Scientist: A phenylalanine near the start of the target's first helix stands out, with binder side chains gathered all around it. The target is the REase AHJR-like domain-containing protein from a Syntrophomonadaceae bacterium, and the design is a 71-residue minibinder.

Target: MTGFVYYTILCRMIKKYQSQGYEIVTGKHPDYPDDIDHLLHSYRPDLVAHRNGSYLICDVETVETIDMNETIKHWELISNSKYSLDVALPINCYEHARSVAQKHQIQVLNWWKVLI

Starting binder: MTKEEKILEAFKKELEAYKDDPDAHIVIVKKYLEIAKALLEKPEDAYPYLARIFLEYLDKANPAMKNAVKN

Computed backbone of the complex, before any changes:
Amino acid sequence: MTGFVYYTILCRMIKKYQSQGYEIVTGKHPDYPDDIDHLLHSYRPDLVAHRNGSYLICDVETVETIDMNETIKHWELISNSKYSLDVALPINCYEHARSVAQKHQIQVLNWWKVLI
Amino acid sequence: MTKEEKILEAFKKELEAYKDDPDAHIVIVKKYLEIAKALLEKPEDAYPYLARIFLEYLDKANPAMKNAVKN
Repeated sequence: MTGFVYYTILCRMIKKYQSQGYEIVTGKHPDYPDDIDHLLHSYRPDLVAHRNGSYLICDVETVETIDMNETIKHWELISNSKYSLDVALPINCYEHARSVAQKHQIQVLNWWKVLI
Repeated sequence: MTKEEKILEAFKKELEAYKDDPDAHIVIVKKYLEIAKALLEKPEDAYPYLARIFLEYLDKANPAMKNAVKN
């Protein structure tokens, strides 16, 4: 279910952030705005939420993507930016993903474990 | 209606028939992913809408599953 699980997690996080009073600035869903502000220049984030001057960039990962080199590069880019990094993933990926982030000294603000 | 629209409408109809059965929702979404792969030139274009529809029915049937759990 590659790709479908990604959108399942993305849709849950959109609803979660909206329930917390965030506006969705951009997301990789056709019903949400493109990244017209280029917040990370050449990288389009999966989901960006904003509330009261604070931006959260949420990276959405799956069992298929969590071990890709691009994932670590993306986490490094976001964590070295002025924006906060959240990571959303299936609950069975969490312990592995946290270990990878710790190994690479990636600061993750919130880990979102999503039930599928 | 386009092929995609027909697939999405059939998916909604089958989910509605099993609206109180979240285990059935999982089986039904797997079925419609295969239908999309078989009938659409670009099945991935349907995934955002299949996911949204699936979650709407799943959350009605089992509200406890709609949470993302923060560490």

Colleague: That is the target's F4, covered by the binder's second and third helices, while the binder's tail pairs with a target strand at W111 and K113. Structures and mutation effects alike are inferred by computation, not measured. Each variant is built on, and compared with, the best design so far, the incumbent.

Scientist: The backbone of binder loop residue K66 hydrogen-bonds to the target's R12. What does K66->Y do to affinity?

Colleague: It lowers predicted affinity sharply, and the binder has no reliable placement. An aromatic ring may not suit this loop, though the contacts can't show why.

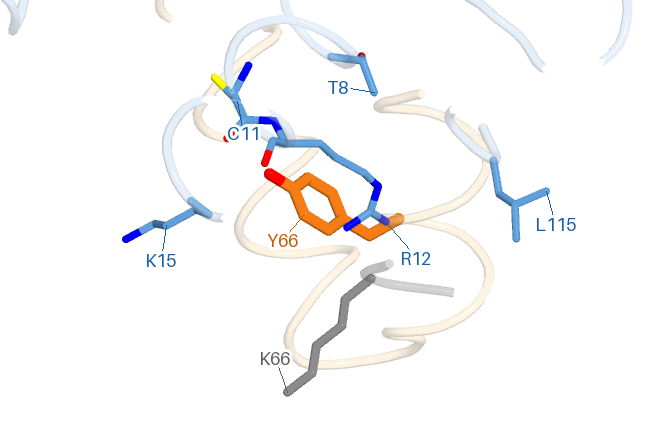
K66->Y on the earlier design's pose near target R12, K15 and L115, with the old side chain gray, the new orange and target residues blue. In every panel, a dashed line is a polar contact in that particular model; some don't hold up in repeat predictions, and the text doesn't count them.

Scientist: L33, in the binder's second helix, rests against target M1 and F4. Is binding impaired by L33->D?

Colleague: Yes, in the prediction. Aspartate still reaches F4 but loses M1, and the binder's L50 leaves F4, despite new contacts from its H25 and Y32. A short, charged side chain probably covers this greasy patch poorly.

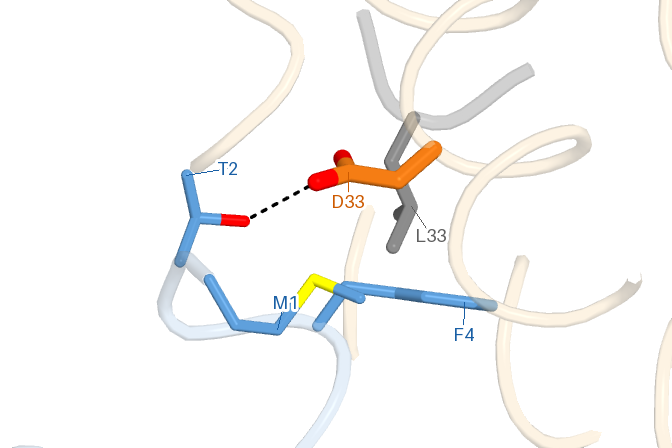
L33->D near target M1, T2 and F4, with the old binder laid onto the new pose.

Scientist: Take K66->E with A68->Y. K66 has its backbone bond to target R12, and A68, in the binder's strand, grazes target M13, K16 and W112 to V114. Relative to the incumbent, would the pair be expected to raise or lower binding?

Colleague: Neither, most likely. Y68 lies against target R12, M13, K16 and W112 and bonds to R12's backbone, while E66 only brushes target L115. The binder's M65 and N71 lose their contacts with target R12 and Y94, respectively, so gains and losses may cancel. Neither mutation is kept.

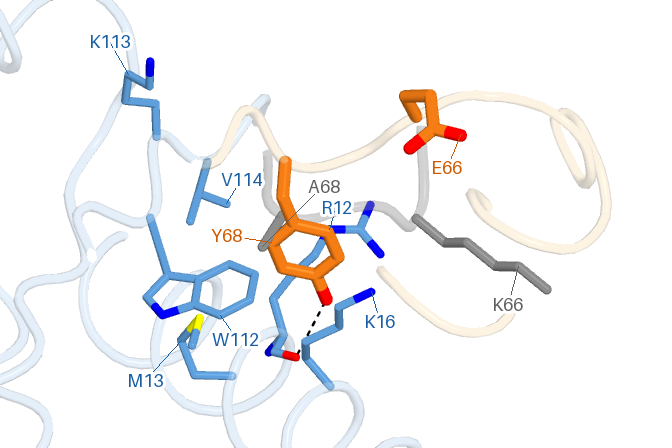
A68->Y and K66->E near target R12, M13, K16 and W112.

Scientist: Back to binder L33, against target M1 and F4. What happens to binding in the L33->M variant?

Colleague: It is predicted to go down. Methionine is hydrophobic, yet like aspartate it keeps F4 and loses M1. Leucine's branched shape seems better at spanning both.

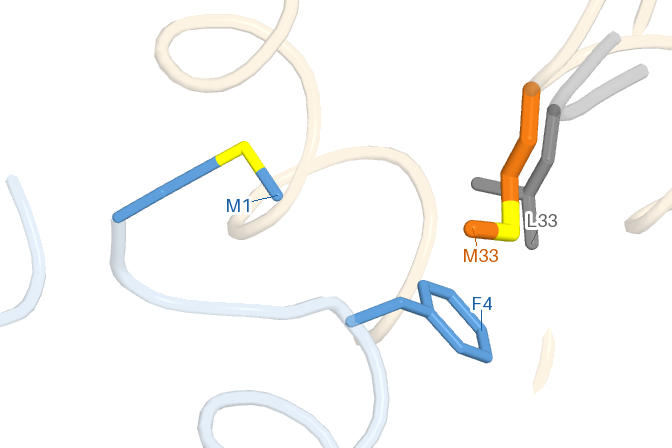
L33->M beside target M1 and F4.

Scientist: A51, in the binder's third helix, sits against target F4 and Y7. Predict the direction in which A51->D shifts affinity.

Colleague: Steeply downward in the model, with no dependable bound arrangement. Burying a charge against those aromatic rings is probably costly.

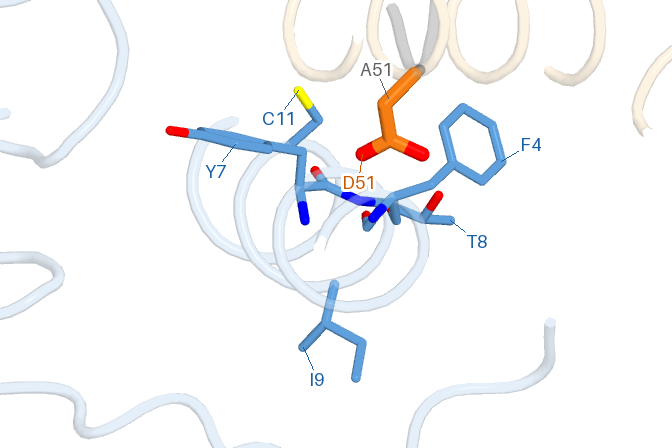
A51->D on the earlier design's pose, near target F4, Y7 and T8.

Scientist: Binder loop residue N67 only skims target R12, K16 and L115. What does N67->R do to affinity?

Colleague: It raises predicted affinity, so this becomes the incumbent. R67 lies along target R12 and forms a backbone-to-backbone hydrogen bond with L115. Binder A68 also settles on R12 and P48 bonds to target H29, though M65 loses its bond to R12. The packing and backbone pairing seem to outweigh having two positive charges close together.

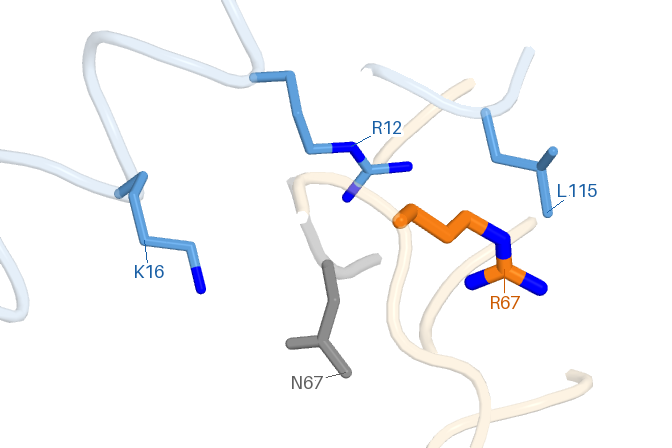
N67->R near target R12, K16 and L115.

Scientist: With R67 beside target R12 and bonded to L115's backbone, is binding impaired by R67->H?

Colleague: No, it's predicted to be preserved. Histidine keeps the packing and backbone bond and adds a hydrogen bond to R12, while binder A68 loses touch with R12. Arginine's charge looks dispensable, but with no clear gain R67 stays.

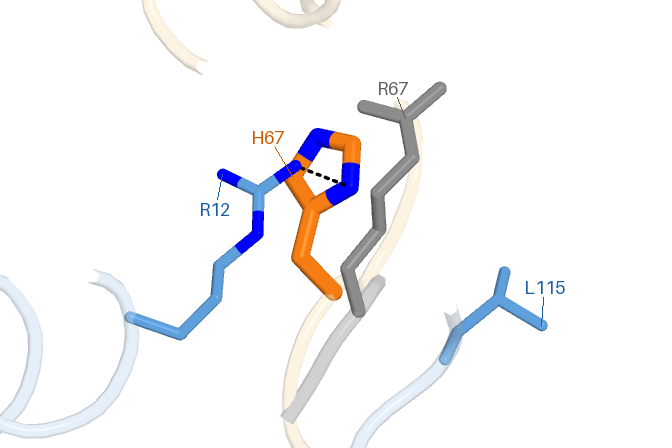
R67->H beside target R12 and L115.

Scientist: L58, in the binder's third helix, makes only glancing contact with target R12. Would L58->Q be expected to raise or lower binding?

Colleague: Raise it, most likely, and Q58 joins the incumbent. The contacts don't explain this: glutamine touches nothing on the target consistently, and a hydrogen bond from binder Y49 to target D31 disappears.

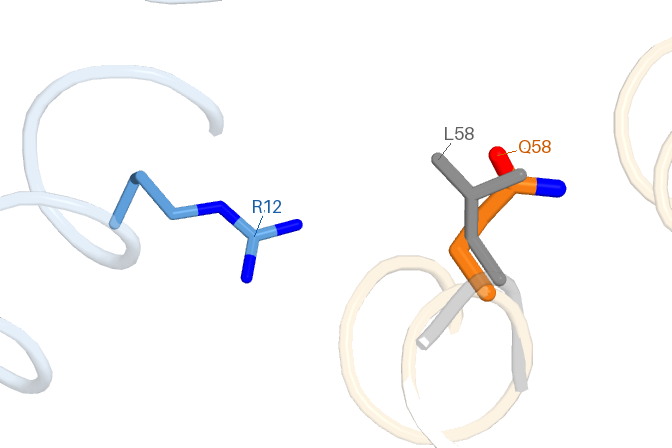
L58->Q near target R12.

Scientist: Now A51->I with R67->E. Binder A51 touches target F4, Y7 and T8, and R67 contacts R12 and L115. What happens to binding in this variant?

Colleague: It is expected to fall a long way. I51 keeps the same neighbours, but binder Y47 comes off target G3 and F4, and L50 comes off F4. E67 trades the R12 and L115 contacts for a salt bridge to target K16. Isoleucine may wedge the helices apart, but either mutation could be responsible.

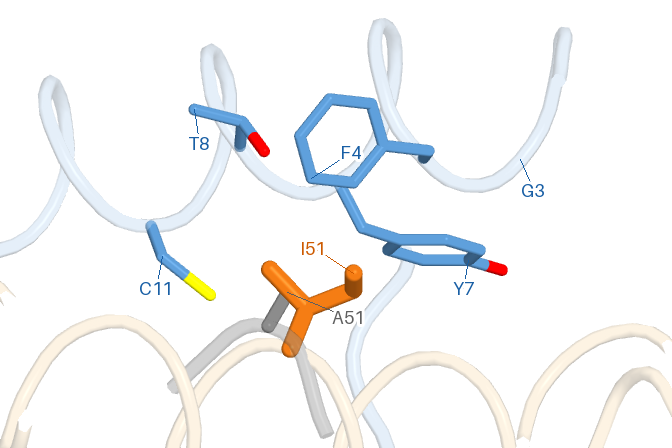
A51->I among target G3, F4, Y7 and T8.

Scientist: D59, in the binder's third helix, forms salt bridges with target R12 and K15. Predict the direction in which D59->E shifts affinity.

Colleague: Downward; predicted affinity drops. Glutamate keeps K15 but loses R12. The charge is unchanged, so the extra length probably misplaces it.

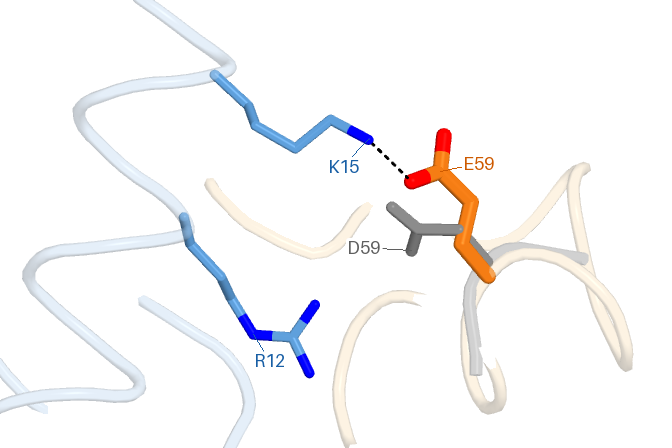
D59->E beside target R12 and K15.

Scientist: Next come H25->F and L50->M. H25, in the binder's second helix, has no lasting target contact, and L50, in the third, leans on target F4. What does the pair do to affinity?

Colleague: It raises predicted affinity, and both enter the incumbent. F25 has no lasting contact either, and M50 stays on F4. Binder F54 gains packing on target T8 and R67 on L115, while Q58 now hydrogen-bonds to target R12. The binder may seat itself better, but neither mutation can be credited alone.

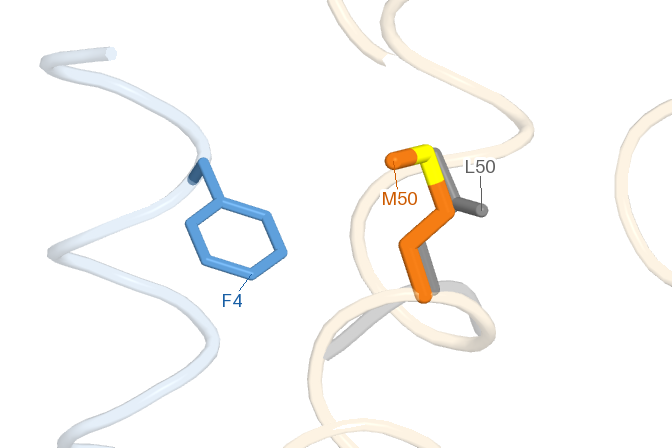
L50->M beside target F4.

Scientist: R52, in the binder's third helix, pairs with D31 in a target loop. Is binding impaired by R52->K?

Colleague: No, the model has it holding steady. Lysine keeps the salt bridge, suggesting that either positive side chain serves. The incumbent retains R52.

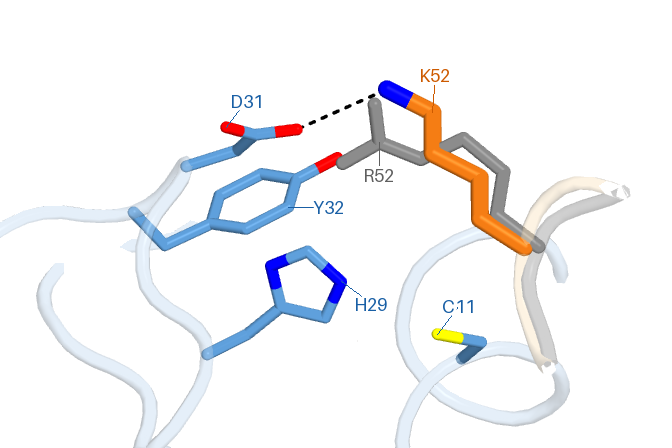
R52->K near target H29, D31 and Y32.

Scientist: Binder A68 now rests on target R12. Relative to the incumbent, would A68->E be expected to raise or lower binding?

Colleague: Neither; predicted binding is about the same. Glutamate forms salt bridges with target R12 and K16 and lies against W112, and binder V69 gains packing on target K113. The cost of stripping water from those charges may offset the gain. A68 stays.

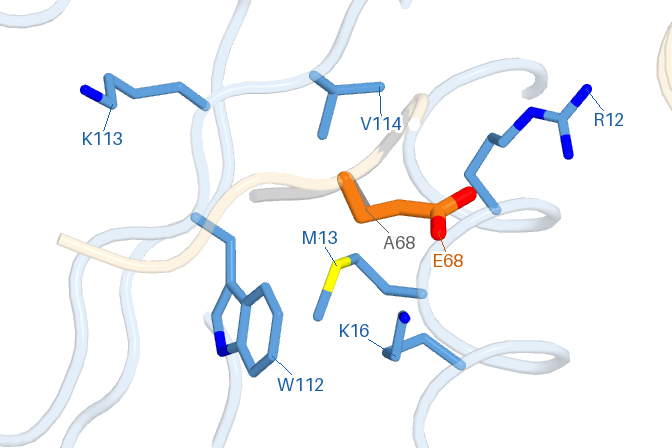
A68->E near target R12, K16 and W112.

Scientist: Y47, in the binder's third helix, covers target G3, F4 and Y7. What happens to binding in the Y47->K variant?

Colleague: It likely drops drastically, and the model finds no convincing complex. Glycine leaves room for a broad ring to lie against the target helix, a fit that a thin, charged lysine probably can't reproduce.

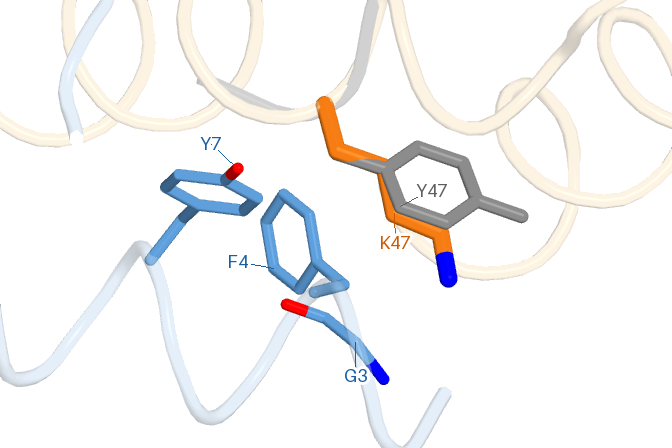
Y47->K on the earlier design's pose, near target G3, F4 and Y7.

Scientist: Consider A51->K with L55->F. Binder A51 meets target F4 and Y7, and L55, a turn along, meets T8, C11 and R12. Which way does affinity shift?

Colleague: Far downward, by prediction, with no trustworthy pose. Both mutations add bulk where the helices meet, and lysine adds charge. Crowding is plausible, but their effects can't be separated.

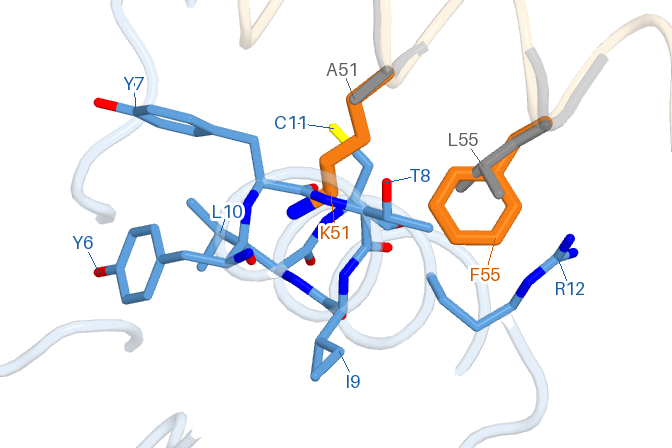
A51->K and L55->F on the earlier design's pose, near target Y7, T8, C11 and R12.

Scientist: Again from alanine against target F4 and Y7, what does A51->S do to affinity?

Colleague: Nothing meaningful; predicted affinity holds. Serine fits against target Y7 and T8 and hydrogen-bonds to T8 and the backbone of F4. Some polarity seems acceptable when the side chain is small, uncharged and has bonding partners. A51 remains.

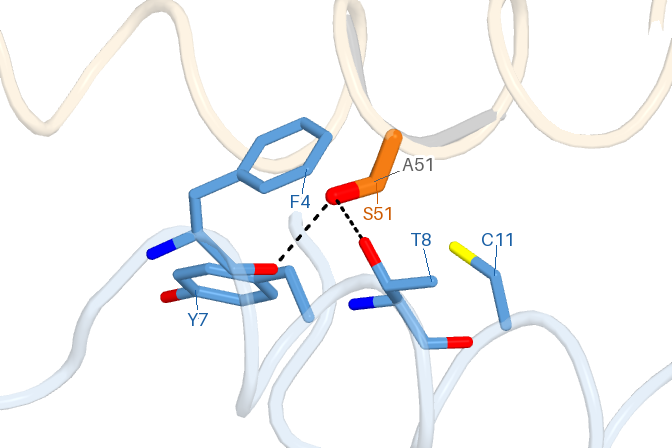
A51->S among target F4, Y7, T8 and C11.

Scientist: Returning to binder A68, on target R12, is binding impaired by A68->N?

Colleague: Yes, it's predicted to weaken. N68 takes over the backbone bond to target L115, binder R67 loses that bond and its R12 contact, and V69 moves onto target R12, K16 and W112. The tail appears to slip out of register. Size alone is an unlikely cause, since the larger glutamate is tolerated.

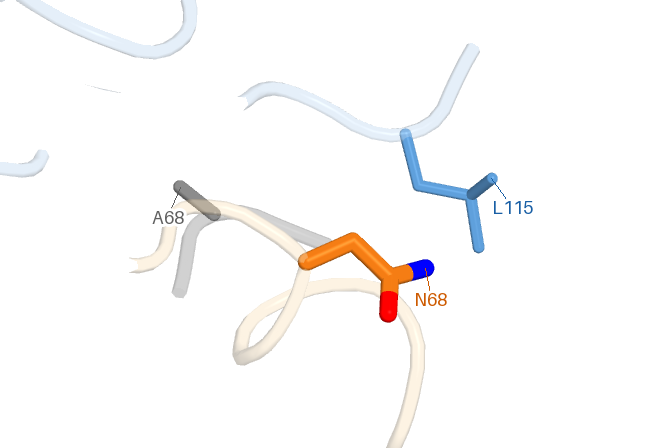
A68->N beside target L115, with the old binder laid onto the new pose.

Scientist: Which design comes out best overall?

Colleague: The one carrying H25->F, L50->M, L58->Q and N67->R. Its interface is confidently modelled, and it is predicted to bind far better than the start.

Final binder: MTKEEKILEAFKKELEAYKDDPDAFIVIVKKYLEIAKALLEKPEDAYPYMARIFLEYQDKANPAMKRAVKN

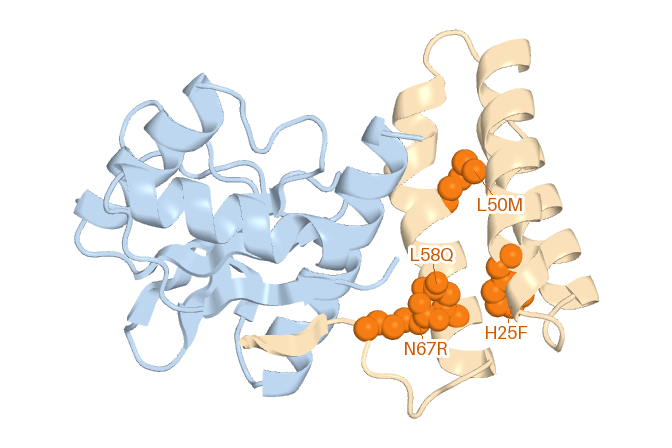
The final complex, with the target pale blue, the binder pale orange and side chains that differ from the start as orange spheres.

Scientist: So what does this target want from a binder?

Colleague: The predictions favor a close hydrophobic fit around target M1, G3, F4 and Y7: leucine at binder position 33, tyrosine at 47, and a small alanine or serine at 51. Binder M50, F54 and L55 continue that surface toward target T8 and C11, though M50's gain comes only in company with F25.

At the charged rim, they favor a positive residue at binder 52 for target D31, aspartate at 59 for target R12 and K15, and glutamine over leucine at 58. In the tail, they favor arginine or histidine at 67, packed on target R12 and bonded to L115's backbone, with binder V69 and N71 pairing along the target strand.

They argue against charge in the hydrophobic patch, probably bulk at 51, methionine at 33, glutamate at 59, tyrosine at 66, and asparagine at 68, where added salt bridges also bring no predicted gain.